Q: A lone helical arginine stands among strands and loops at this site on Lsr2, a nucleoid-associated protein of actinomycetes. How does a minibinder fare here?

Target: MAEKVTVELVDDLDGSKAEESVSFGLDGVDYVIDLSADNAAALRDAVASYVGAARRTGGRKQRATRGGGAKAAGERDRNQEIRQWARTQGHQVSERGRIPQELVVKFQEAHAS

Starting binder: GVEFIFRRFRITIERDDSDSNLYIAIFRYRDENGRIRYKPVITTDREELDRAKRKGKYISRTYIHNGRIYEFVYIEVDSLDDQ

A: The starting design has no reliable pose. Every structure and outcome here comes from computation, with nothing measured in an assay.

Q: The binder swaps Ile11→Leu/Arg15→Ser are predicted to impair recognition. True?

A: Not true; predicted recognition stays steady. Neither the conservative second-strand swap nor the loss of a loop charge settles the pose, so the starting design remains the running best.

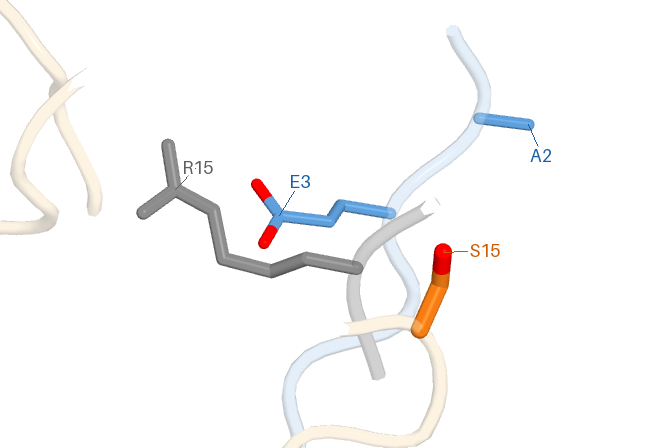
Arg15→Ser near target Ala2 and Glu3, with the old side chain gray, the new one orange and target residues blue. In every panel, a dashed line is a polar contact in that particular model; the text follows the consensus of the predictions, so the two can differ.

Q: Does Arg8→Met/Pro40→Arg favour predicted binding or disfavour it?

A: Neither, it seems. A loop loses a charge and the fourth strand gains one, but placement stays uncertain. Neither swap is kept.

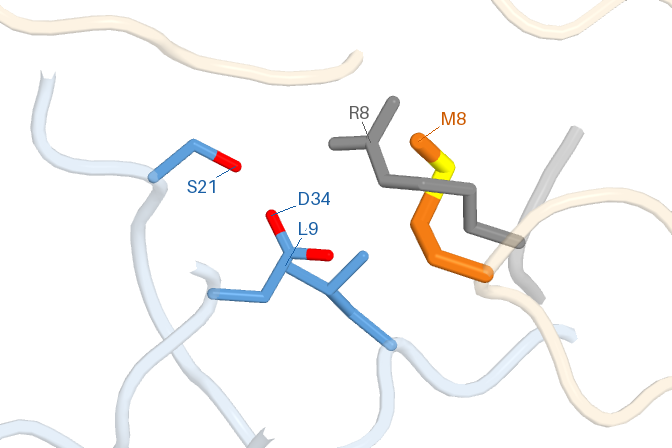
Arg8→Met with target Leu9, Ser21 and Asp34.

Q: Is Ile24→Val likely to be harmful to binding?

A: No, it is predicted to be neutral. Trimming this third-strand side chain yields no dependable pose, and Ile24 stays.

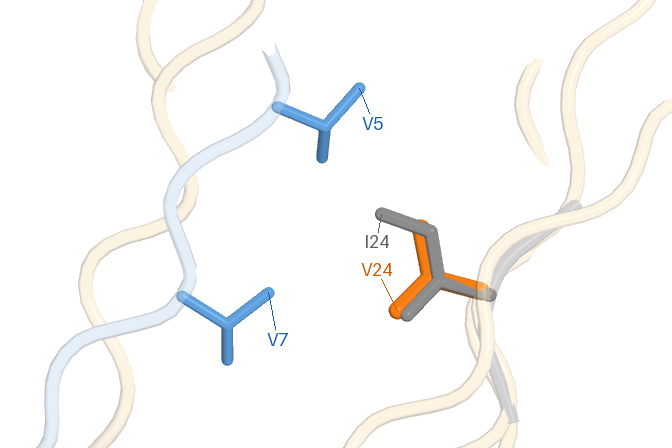
Ile24→Val with target Val5 and Val7.

Q: Does Ile42→Glu compromise predicted binding relative to the running best?

A: No, it roughly matches it. With both poses unresolved, this says little about tolerance for an acid in the fourth strand. Ile42 stays.

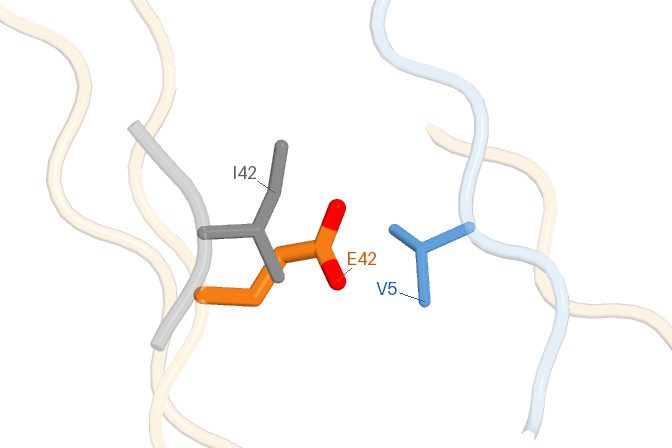
Ile42→Glu with target Val5.

Q: So if I introduce Arg8→Asn, does predicted binding go down?

A: No, it goes up, and a credible pose appears. From its loop, Asn8 pairs backbones with target Val10, rests against it, and hydrogen-bonds to its backbone and to target Asp12 and Asp34. A short amide, both donor and acceptor, probably fits this polar spot better than a long arginine. This becomes the running best.

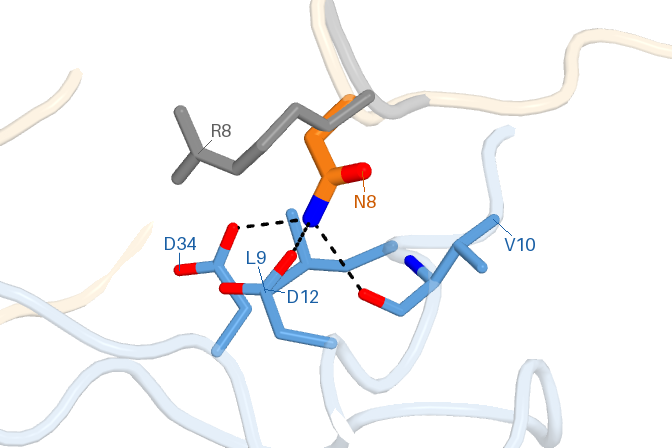
Arg8→Asn with target Leu9, Val10, Asp12 and Asp34.

Q: Is the predicted effect of Phe9→Met/Arg30→Asn on affinity positive, negative, or null?

A: Negative, so both are dropped. In the second strand, Phe9 lies against target Val7 and Leu9, while methionine reaches only Val7. Third-strand Arg30 loses its faint touch on target Ser23 and Ala64. Binder Asn8 also loses a hydrogen bond to Val10's backbone, and binder Ile26 leaves Val7. The missing ring may matter, though either swap could be responsible.

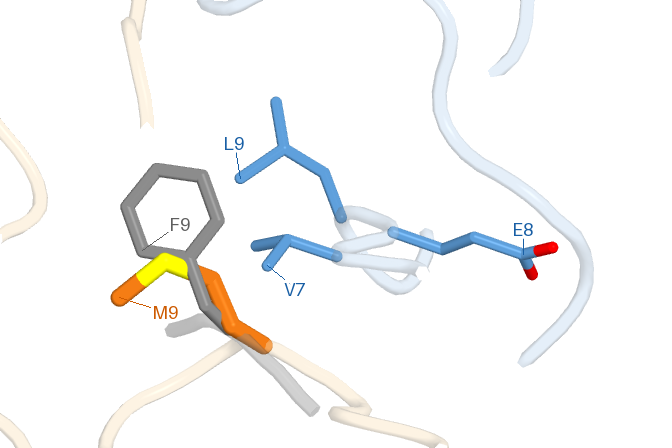
Phe9→Met with target Val7, Glu8 and Leu9.

Q: Phe9→His/Ile42→Val is expected to impair recognition. True?

A: Not true; predicted recognition improves greatly, making this the running best. His9 keeps the ring's contact with target Val7 and Leu9 and adds Glu8, while Val42 sits against target Val5 as isoleucine does. The pose shifts, and binder Ile36 pairs backbones with target Ser21. A smaller, polar ring may suit this partly charged strand, but the swaps share the credit.

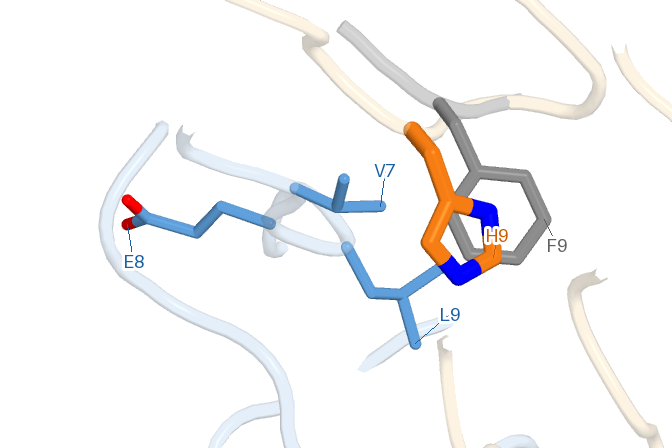
Phe9→His with target Val7, Glu8 and Leu9.

Q: Does Val2→Ile favour or disfavour modelled binding?

A: Neither, it seems. The pose moves, but neither first-strand residue holds a lasting target contact. Val2 stays.

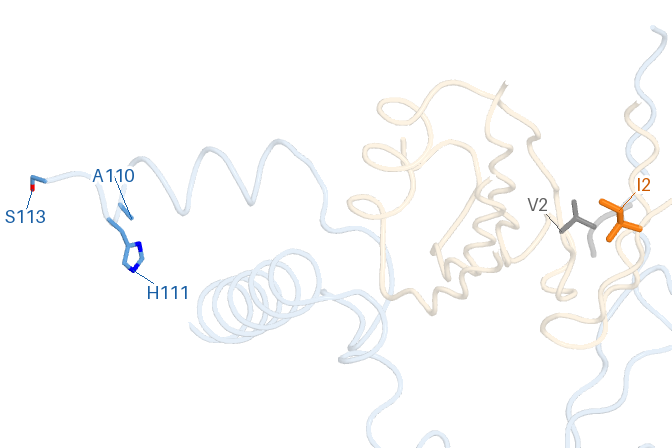
Val2→Ile with target Ala110, His111 and Ser113.

Q: Is Ile59→Glu/Ile69→Thr likely to harm binding?

A: No, it is predicted to help, and becomes the running best. These fifth- and sixth-strand positions have no stable target contact before or after. The pose adjusts and binder Glu14 settles against target Lys4, so the benefit is presumably indirect.

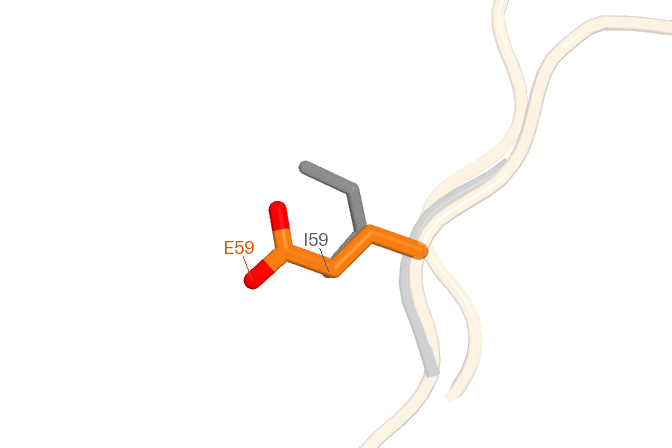
Ile59→Glu, with no target residue near enough to draw.

Q: Does Asn8→Arg/His9→Phe compromise predicted binding?

A: Yes, severely, and it is discarded. Arg8 forms a salt bridge with target Asp34 but gives up the bonds to Val10 and Asp12. Phe9 loses target Glu8, and binder Ile36 and Tyr38 lose their backbone pairing and packing, respectively, with target Ser21. The salt bridge apparently cannot repay these combined losses.

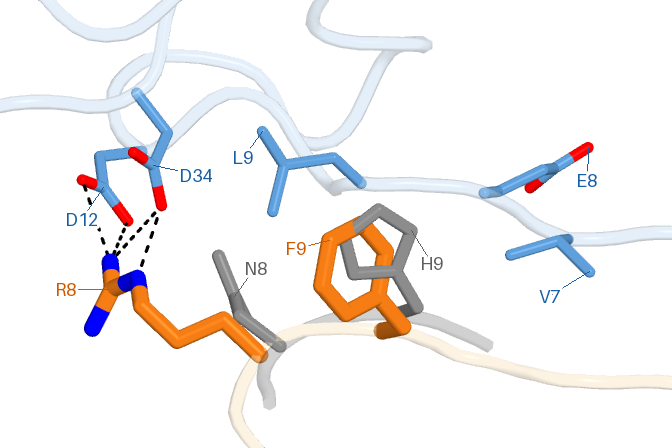
Asn8→Arg/His9→Phe with target Val7, Glu8, Leu9, Asp12 and Asp34.

Q: So if I introduce Arg37→Gln, does predicted binding go down?

A: Yes, it drops, so Arg37 stays. This fourth-strand arginine hydrogen-bonds to target Glu19's backbone and lies along Glu20; glutamine does neither. In the shifted pose, binder Ile36 gains target Val32, but contacts with target Ser21 and Arg44 are lost. Arginine's reach and charge probably suit this acidic stretch.

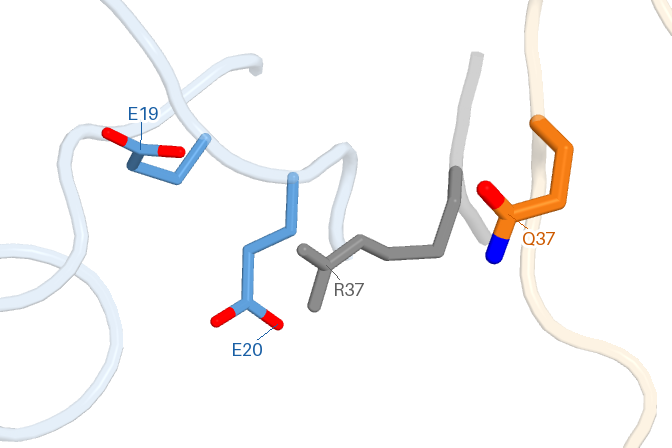
Arg37→Gln with target Glu19 and Glu20.

Q: Is the computed effect of Asp16→Leu/Arg37→Val on affinity positive, negative, or null?

A: Negative; neither is kept. Leu16 removes a loop charge uncomfortably near target Glu3, but Val37 loses target Glu19 and Glu20. The pose shifts, adding a salt bridge from binder Arg10 to target Glu8 while shedding contacts with target Lys4, Ser21 and Arg44. Given the glutamine mutant, losing Arg37 is the likelier cause.

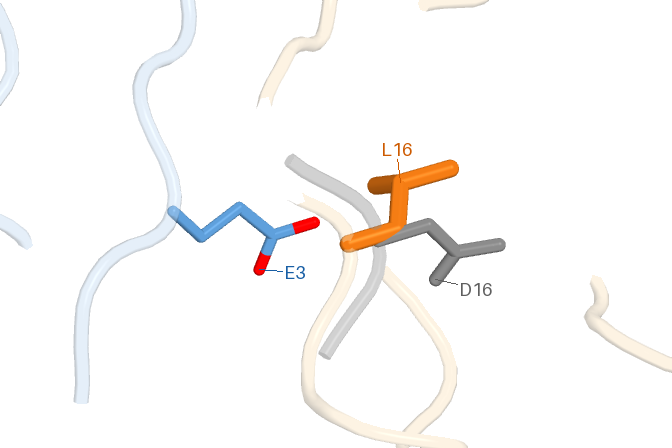
Asp16→Leu with target Glu3.

Q: Ile13→Met/Arg68→Asn is predicted to impair recognition. True?

A: True, predicted recognition suffers, and both are dropped. Second-strand Ile13 covers target Glu3 and Val5, methionine only Val5. Sixth-strand Arg68 forms a salt bridge with Glu3 that the short, neutral asparagine cannot. Binder Glu14 also stops leaning on target Lys4. Together, the swaps seem to loosen this end of the interface.

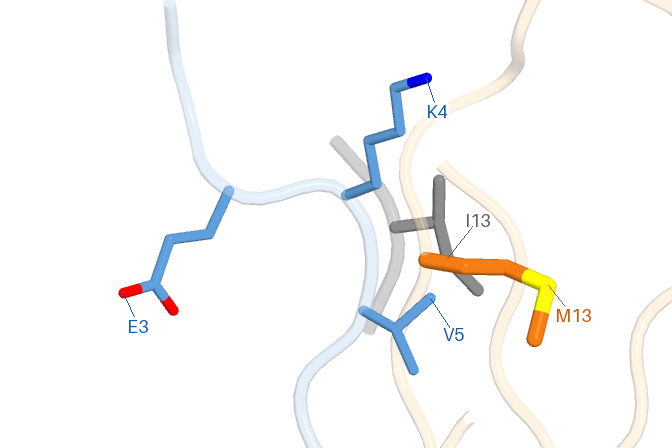
Ile13→Met with target Glu3, Lys4 and Val5.

Q: Does Asn8→Tyr/Asp17→Tyr favour predicted binding or disfavour it?

A: It strongly disfavours it, and is discarded. The pose moves, and Tyr8 keeps none of asparagine's bonds to target Val10, Asp12 and Asp34. Loop residue Asp17 only grazes target Ala2 and Glu3, and Tyr17 only Glu3, so position 8 is the stronger suspect.

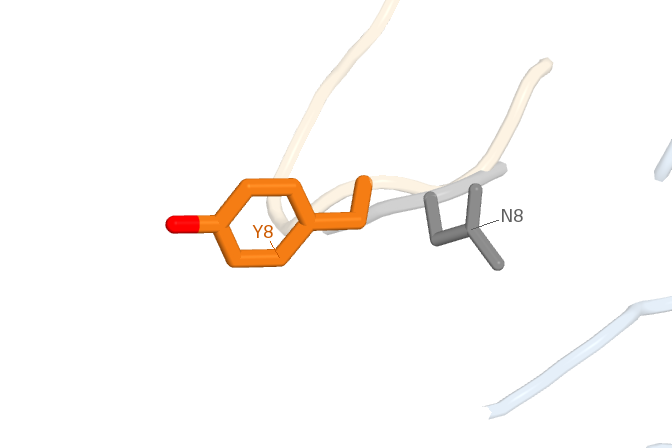
Asn8→Tyr, with no target residue near enough to draw.

Q: Is Asn8→Val/Glu14→Leu likely to harm binding?

A: Yes, the predicted harm is large, and both are dropped. No trustworthy pose remains. Valine lacks asparagine's hydrogen-bonding amide, and leucine replaces a loop residue that pairs backbones with target Lys4 and rests against it. Disturbing both ends of the paired strand may explain this.

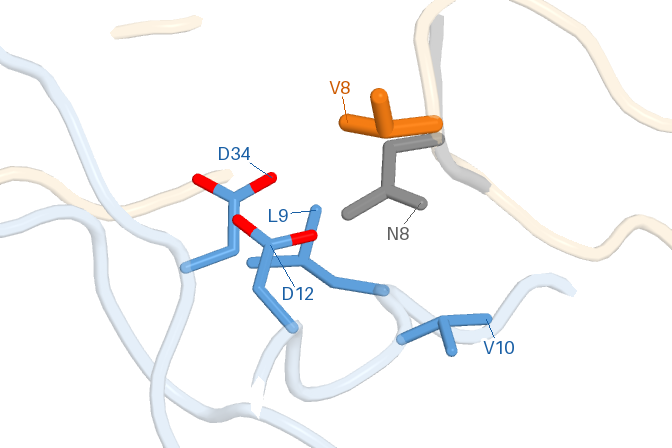
Asn8→Val with target Leu9, Val10, Asp12 and Asp34.

Q: Does Arg7→Ile/Arg10→Asn compromise predicted binding relative to the running best?

A: Yes, it does, so neither is kept. Loop residue Arg7 merely brushes target Leu9, a contact isoleucine loses. In the second strand, Asn10 preserves arginine's backbone pairing with target Glu8 and its contact with Val10. As the pose shifts, binder Arg15 gains a salt bridge with target Glu3 and binder Glu14 stops packing against Lys4. The contacts explain little, though losing positive charge beside an acidic site might contribute.

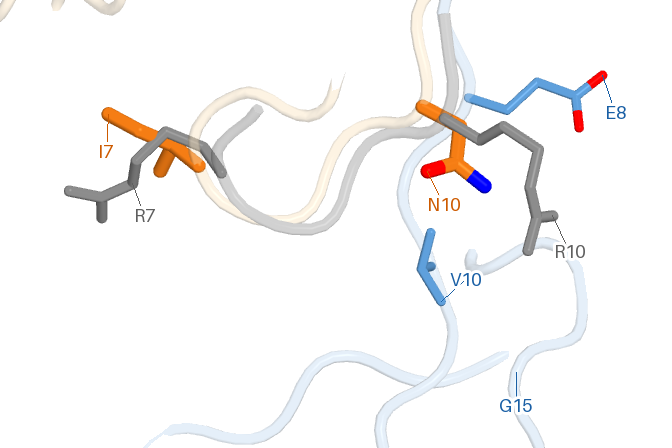
Arg7→Ile/Arg10→Asn with target Glu8, Val10 and Gly15.

Q: Which design is best overall?

A: The one carrying Arg8→Asn/Phe9→His/Ile42→Val/Ile59→Glu/Ile69→Thr. It is predicted to bind far better than the start, with a confidently modelled interface.

Final binder: GVEFIFRNHRITIERDDSDSNLYIAIFRYRDENGRIRYKPVVTTDREELDRAKRKGKYESRTYIHNGRTYEFVYIEVDSLDDQ

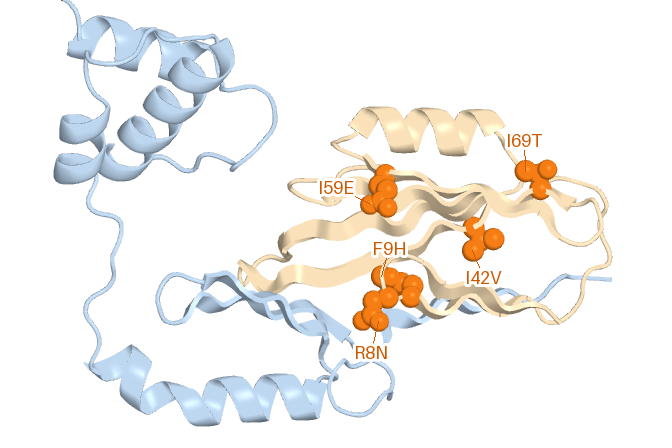
The final complex, with the target pale blue, the binder pale orange and side chains differing from the start as orange spheres.

Q: What does this target want from a binder?

A: The predictions favour strand pairing, with binder residues 8, 10, 12 and 14 bonding to the backbones of target Val10, Glu8, Thr6 and Lys4. Position 8 is best served by a small amide, asparagine, which also reaches target Asp12 and Asp34. At position 9, they favour histidine, though it is never tested alone.

Hydrophobic binder residues Ile11, Ile24, Ile26 and Pro40 cover target Val7, while Ile13 and Val42 cover Val5. Binder Ile36 and Tyr38 hold target Ser21. Long, positive side chains suit the acidic patches, with binder Arg37 beside target Glu19 and Glu20, and binder Arg68 at Glu3.

The predictions argue against arginine, tyrosine or valine at position 8, against replacing Arg37 with a shorter neutral residue, and against swaps that strip contacts from target Glu3.